Side-chain replacements in a nanobody against a CSD domain-containing protein

The target is a CSD domain-containing protein from malvids.

Target sequence: MSDSGDRVTGKVKWFTDQKGFGFITPDDGGEGVFIHQSSIRSDGFRSLGEGEEVEFIIESDGSRTKAANVTGPNGNPIQRTSR

Starting nanobody, numbered sequentially along the chain: QVKLQQSGGGLVQPGGSLRLSCAASESISGLYFMGWYRQAPGNQRELVATISSGGSTTYADSVKGRFTISRDNAKNTVYLQMNNLEPGDTAVYYCNLDLFSEDRPLDEYWGQGTQVTVSS

Folding the sequences together gives this model.
């Protein structure tokens, strides 16, 4: 139904490197959005830091939403070149 | 506190099958991942399979097509059906429950561990 290519901005609320998932708070004040590491666009490790600014697409699979194509600001890949 | 009780496991010949069970002590509501990790001697604990509260499953590449995770909500239990077992599947298998929400970061629960040995 939706043909949205619109990217949403938000900030990482929390993310666990050990399990590779967390939540993003959209800047527009909407509900938190689930994020899995497989959706992170990164130059290195697919991880996020609390409070980090991100851009993403919100996908719905019916009853749930999740973040997709997650990048840093202006579409730049997340930069995680060391641990 | 949620407790996870594991059962199943044991010694099996290559090519054989086992079914692991993990029962939670209470109903689990909200968002979660539940599933199995394994650890062989000398290795780090690795993910085997998970099932989400929404029913989505994931598998490690090394077990895809051989292992199946499933859930019985009435019994608060997840199962791991392991087919075509190989010596490389020998490990201690740990049941895991990850509870989380937007406002509450990850709460982890682990079962006691169950030995699976695939004899050559």

All structures and binding effects here come from computation, not from measurement.

1. What does G30S+S56F do in the binder's CDR1 and CDR2 loops? Prediction: affinity decreases, and the starting design stays. Neither original residue touches the target steadily, and the variant has no reliably modelled placement, so the contacts do not explain the loss.

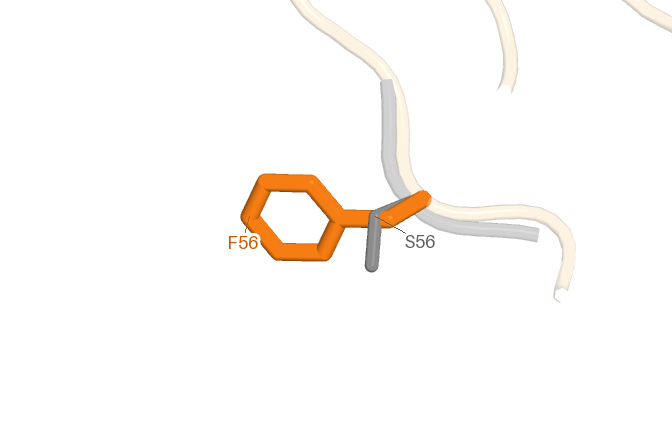
S56F laid onto the earlier pose, with the old side chain gray and the new one orange; target residues, blue in other close-ups, are too distant to appear. Throughout, dashed lines are the polar contacts of just the one model drawn; only those that persist from model to model count as bonds in the text.

2. How does S52Y+S53T fare in CDR2? Prediction: binding is essentially unchanged, and the variant is set aside. Neither serine has a steady partner, whereas Y52 lies against target F34 and D61, and T53 grazes target R64. Among other shifts, binder Y37 and L106 lose contact with target K19, so gains and losses may cancel.

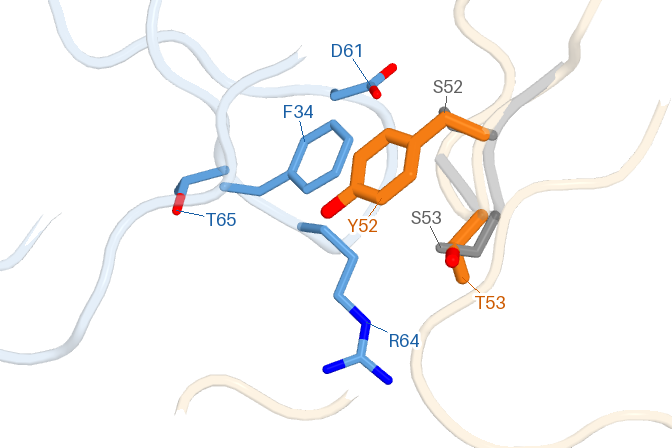
S52Y+S53T with target F34, D61, R64 and T65, the old binder laid onto the new pose.

3. What follows from L31Y+E108D, which enlarges a CDR1 side chain and shortens one in CDR3? Prediction: the modelled interface deteriorates. Binder L31 originally rests on target F23, while E108 only brushes target Q18 and K19. The variant cannot be placed with confidence, leaving open which replacement is responsible.

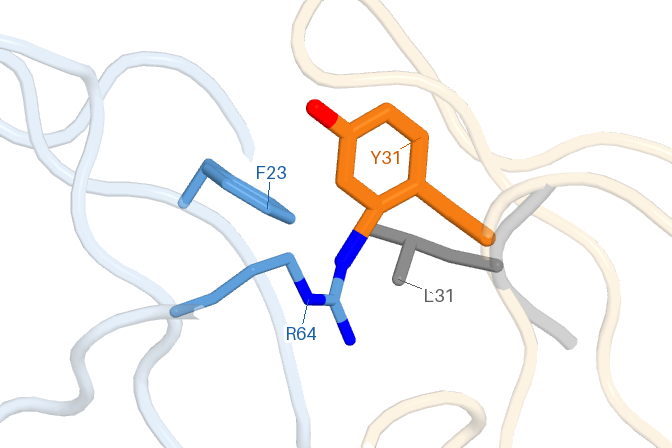
L31Y beside target F23 and R64.

4. How does CDR3 respond to D98Y+P105A? Prediction: the effect is negative. Binder D98 forms a salt bridge with target K19, and P105 sits against target W14. Tyrosine removes the charge and alanine offers less nonpolar surface, either of which could explain why no dependable complex emerges.

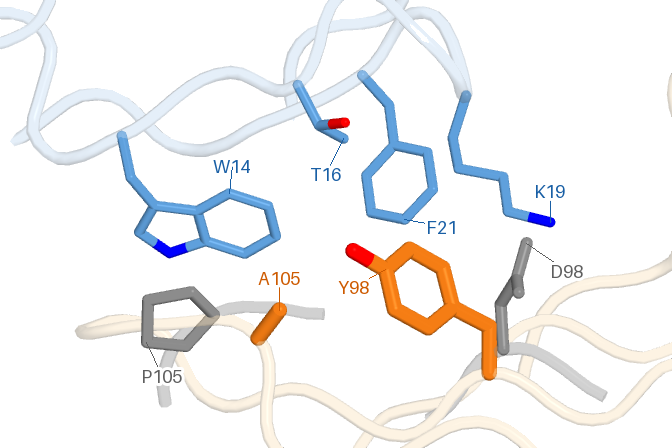
D98Y+P105A with target W14, T16, K19 and F21.

5. What about D98W+S101L, two hydrophobic replacements in CDR3? Prediction: binding is reduced, and the binder's placement is uncertain. Tryptophan cannot reproduce the D98 salt bridge to target K19. Binder S101 bonds to target W14 through its backbone, which leucine could in principle preserve, so the lost charge is a plausible but unproven cause.

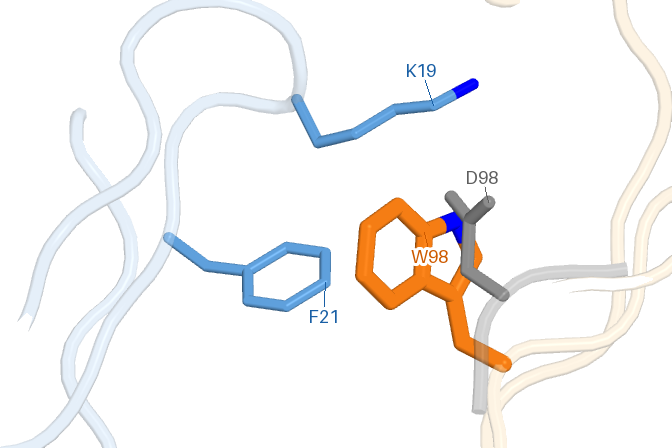
D98W near target K19 and F21.

6. Does the conservative pair S53T+E108D, in CDR2 and CDR3, make a difference? Prediction: it is inferior by the score, with no trustworthy pose. Binder S53 has no lasting contact, and E108 only skims target Q18 and K19. Sharing E108D with variant 3 suggests that the acid's reach matters, although neither variant isolates it.

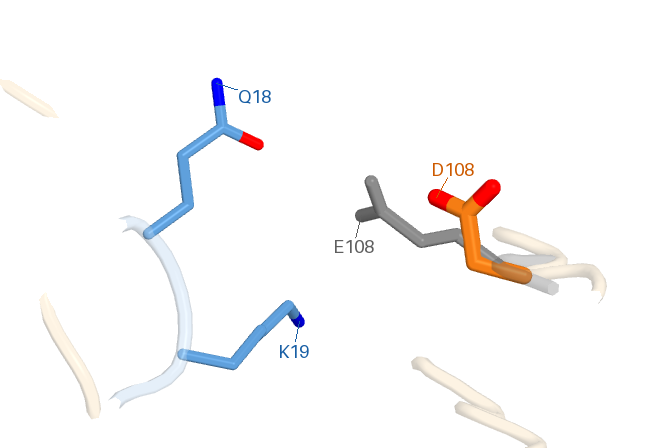
E108D laid onto the earlier pose, with target Q18 and K19.

7. What happens with E102V+P105W in CDR3? Prediction: affinity decreases. Binder E102 lies against target F23 and G32, hydrogen-bonds to the G32 backbone, and uses its own backbone to bond with target W14. Valine lacks a polar side chain, and tryptophan may crowd the spot where P105 meets W14, but the modelled complex is too uncertain to tell.

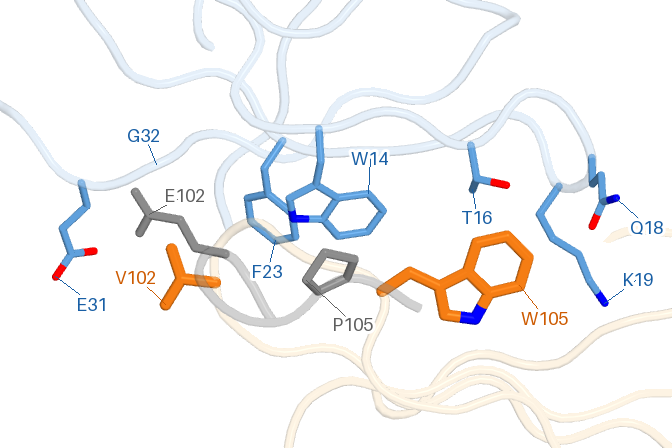
E102V+P105W laid onto the earlier pose, near target W14, K19, F23 and G32.

8. How does L31V+P105L, which keeps a CDR1 and a CDR3 site nonpolar, compare? Prediction: the modelled interface deteriorates. The original residues cover target F23 and W14, respectively, and the variant finds no convincing position. Valine may reach F23 less well, though its effect cannot be separated from that of replacing proline.

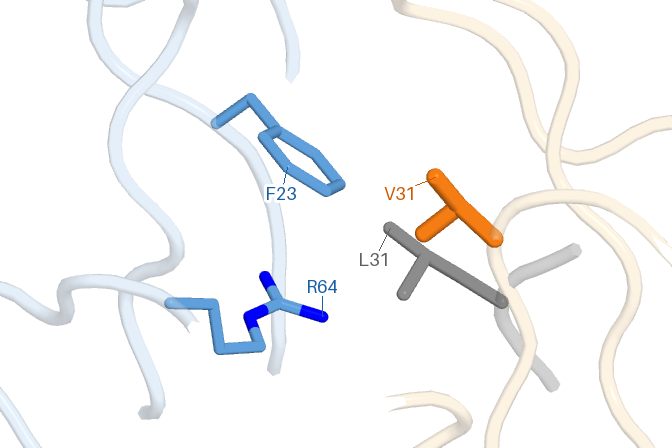
L31V beside target F23 and R64.

9. What if L31D+E102I adds an acid to CDR1 and removes one from CDR3? Prediction: binding is about the same, so the starting design remains. D31 trades contact with target F23 for a salt bridge to target R64. I102 keeps the backbone bond to target W14 and leans on target K13 and F23, but the bond to target G32 goes, as does binder D103's salt bridge to K13. These exchanges appear to balance.

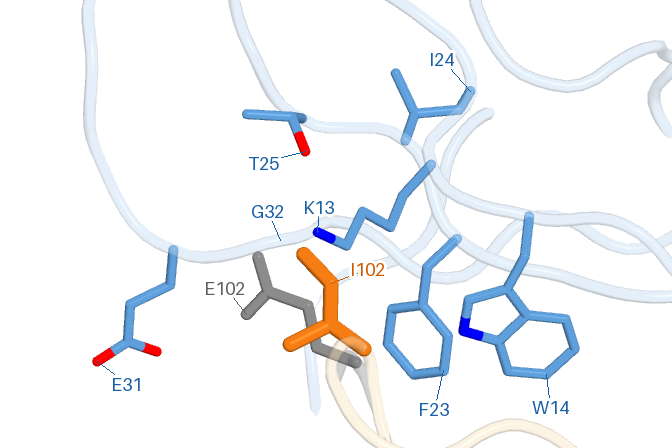
E102I among target K13, W14, F23 and G32.

10. What is the effect of D103E+P105I in CDR3? Prediction: it is negative, and no reliable arrangement is found. Binder D103 pairs with target K13, while P105 meets target W14. Glutamate retains the charge but extends it, and isoleucine releases proline's backbone constraint, so altered loop geometry is one possible cause.

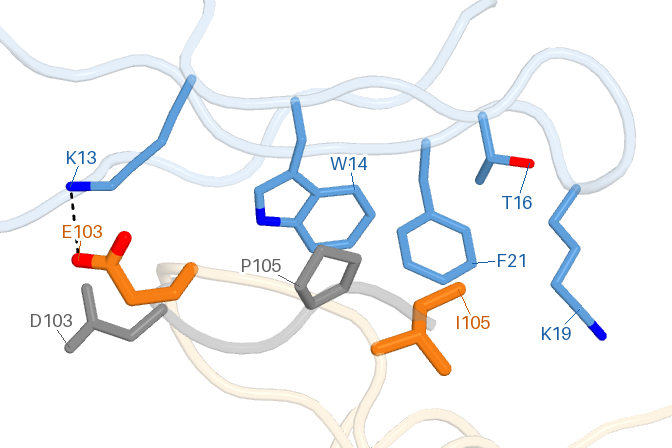
D103E+P105I with target K13, W14, T16, K19 and F21.

11. Where does N96W+E102I, also in CDR3, lead? Prediction: binding is reduced, with the pose unresolved. Binder N96 hydrogen-bonds to target K19, and E102 to target W14 and G32. Since E102I is tolerated in variant 9, suspicion falls on the bulky tryptophan replacing a small polar partner of K19, although L31D may have compensated there.

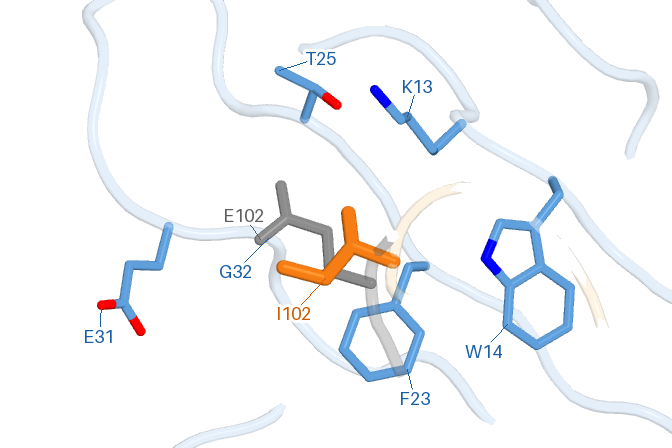
E102I near target K13, W14, F23 and G32.

12. How do leucines in CDR1 and CDR3, F33L+E102L, perform? Prediction: the variant is inferior by the score. Binder F33 nestles against target F21 and F34, and E102 bonds to the backbone of target G32. The pair removes both an aromatic ring and a polar group, and without a credible pose their effects cannot be told apart.

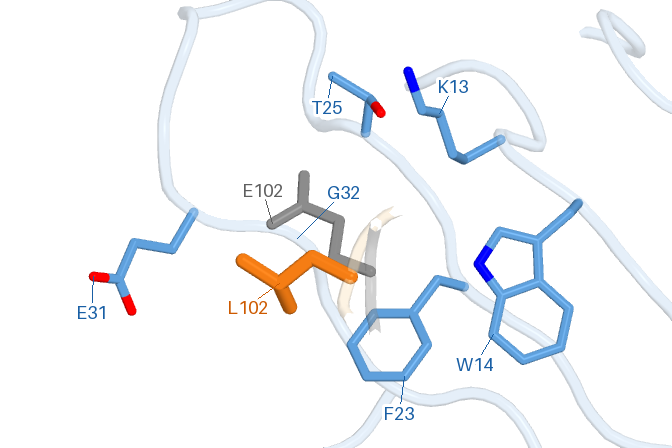
E102L near target K13, W14, F23 and G32.

13. What do the aromatic replacements R104F+L106F bring to CDR3? Prediction: affinity decreases, leaving the starting nanobody as the best design so far. Binder R104 only grazes target W14, and L106 rests against target K19. The new rings have no dependable modelled contacts, so the cause is unclear.

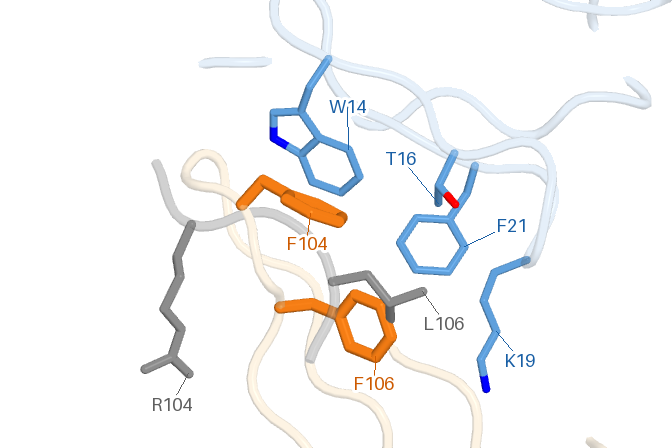
R104F+L106F with target W14, T16, K19 and F21.

14. What comes of combining L31Y+F33L in CDR1? Prediction: the modelled interface improves greatly, and this becomes the best design so far. Y31 keeps the contact with target F23 and also reaches target R64, while L33 still covers target F21 and F34. Binder S52 and S56 gain hydrogen bonds to target D61, and G54 to target G62, although CDR3 gives up some contacts. Redistributing bulk in CDR1 may let CDR2 settle closer. Each replacement appeared earlier in an unfavorable pair, so its companion evidently matters, and neither earns the credit alone.

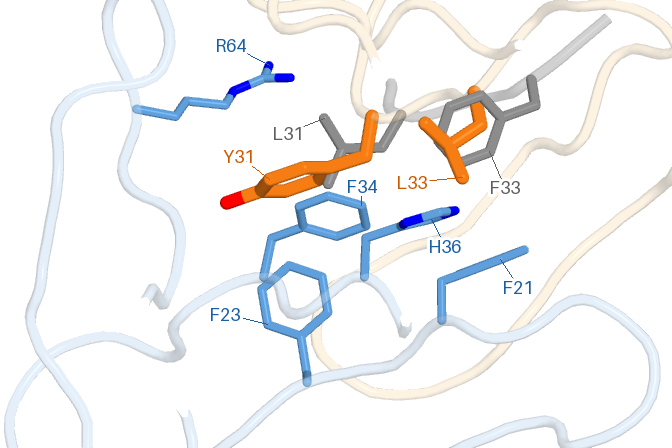
L31Y+F33L with target F21, F23, F34, H36 and R64.

15. On this new background, what does Y31R+P105L do in CDR1 and CDR3? Prediction: affinity increases, and both replacements are carried forward. R31 lies along target F23, F34 and R64, forms a salt bridge with target D61 and bonds to the backbone of target T65. Its long stem and charged tip seem to suit this mixed surface, despite the like charge of R64. L105 retains proline's contact with target W14, while binder E102 gains a salt bridge to target K13 and D103 a backbone bond to W14. Either replacement may contribute.

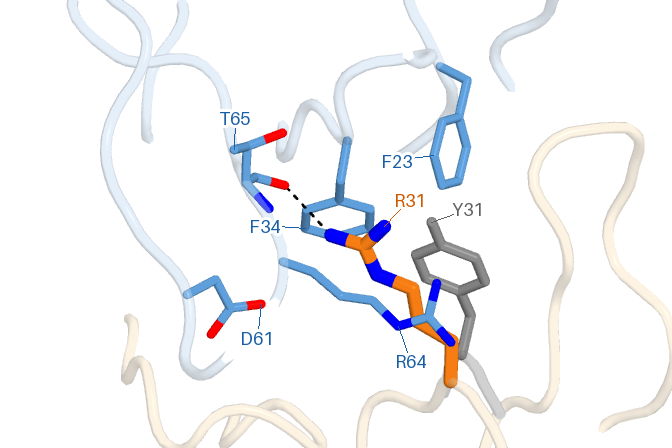
Y31R with target F23, F34, D61, R64 and T65.

16. How does L33R+G54N, in CDR1 and CDR2, compare with the best design so far? Prediction: it is far inferior by the score and lacks a settled pose. Binder L33 covers target F21 and F34, where burying a charge would probably be costly. G54 bonds backbone to backbone with target G62, a close approach that may rely on glycine's small size and flexibility.

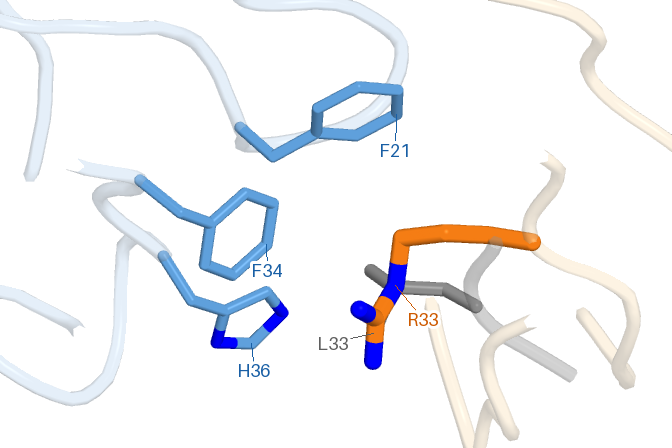
L33R beside target F21, F34 and H36.

17. What results from N96Y+S101L in CDR3? Prediction: binding is sharply reduced, and the complex becomes uncertain. Binder N96 hydrogen-bonds to target K19, whereas S101 now only brushes target W14 and F23. Together with variant 11, this suggests that large rings fit poorly at position 96, though S101L also occurs in unfavorable variant 5.

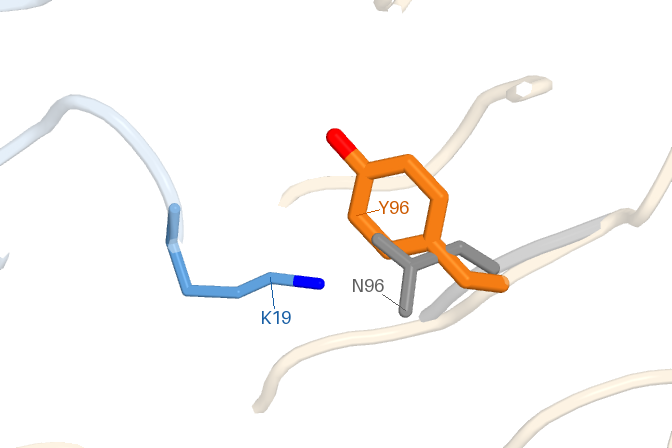
N96Y laid onto the earlier pose, with target K19.

18. What if G55E+D98A adds an acid to CDR2 and takes one from CDR3? Prediction: the effect is strongly negative, with no reliable placement. Binder D98 touches target F21 and forms a salt bridge with target K19 that alanine cannot make. G55 lies at the edge of target D61, which could repel a glutamate. Both changes may hurt.

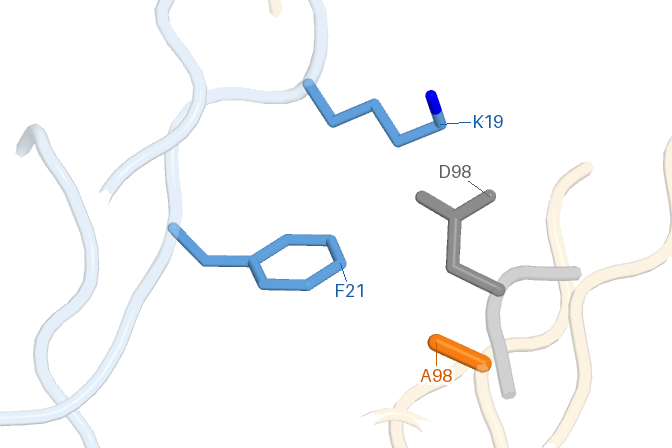
D98A near target K19 and F21.

19. How does L33M+E102Q fare in CDR1 and CDR3? Prediction: the modelled interface deteriorates greatly, and the variant is dropped. M33 keeps leucine's contact with target F34 but loses target F21. Q102 merely skims target F23 and E31, giving up the salt bridge to target K13 and the bonds to target W14 and G32. Binder R31 also loses its salt bridge to target D61, suggesting that these modest replacements disturb the wider fit.

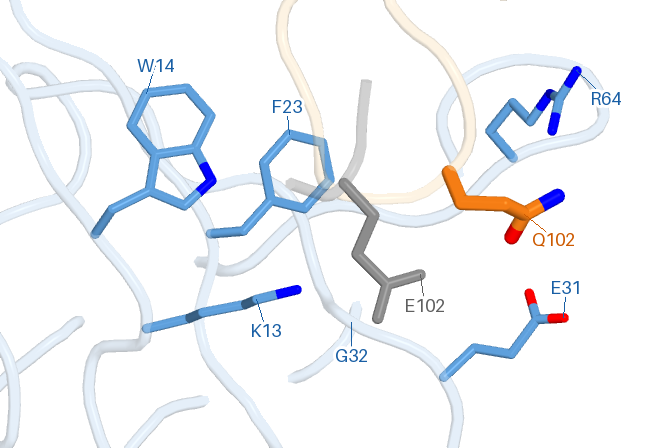
E102Q with target K13, W14, F23, E31, G32 and R64.

The best design overall is variant 15, which carries L31R+F33L+P105L relative to the start and has far better predicted binding, with a confidently modelled interface.

Final sequence: QVKLQQSGGGLVQPGGSLRLSCAASESISGRYLMGWYRQAPGNQRELVATISSGGSTTYADSVKGRFTISRDNAKNTVYLQMNNLEPGDTAVYYCNLDLFSEDRLLDEYWGQGTQVTVSS

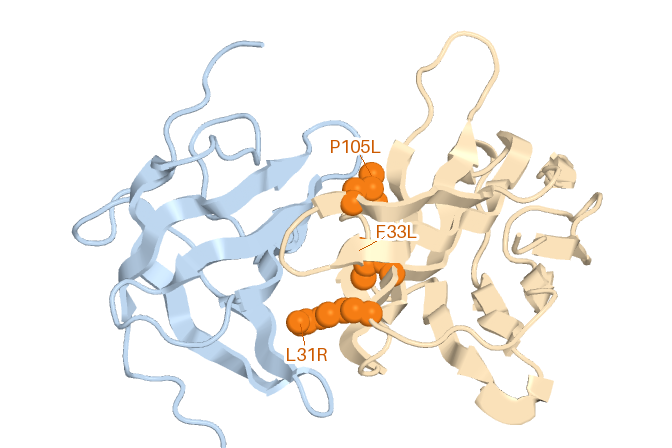
The final complex, with the target pale blue, the binder pale orange and the side chains changed from the start as orange spheres.

The predictions favor a binder that covers the target's exposed aromatic residues and pairs with the charges around them. Nonpolar side chains supply the cover: binder L33 and F100 on the patch formed by target F21, F23 and F34, and binder L105 on target W14. At position 31, the favored design has a long arginine that spans target F23 and F34 and reaches target D61. Small CDR2 residues, S52, G54 and S56, add hydrogen bonds to target D61 and G62.

In CDR3, the predictions favor acids facing the target's lysines: D98 and E108, supported by polar N96, at target K19, and E102 and D103 at target K13. They disfavor losing the acid at 98, large rings at 96, a charge at 33 and larger residues in place of the CDR2 glycines at 54 and 55, while removing the acid at 102 is at best neutral. Because every variant changes two residues, these preferences for single positions remain inferences.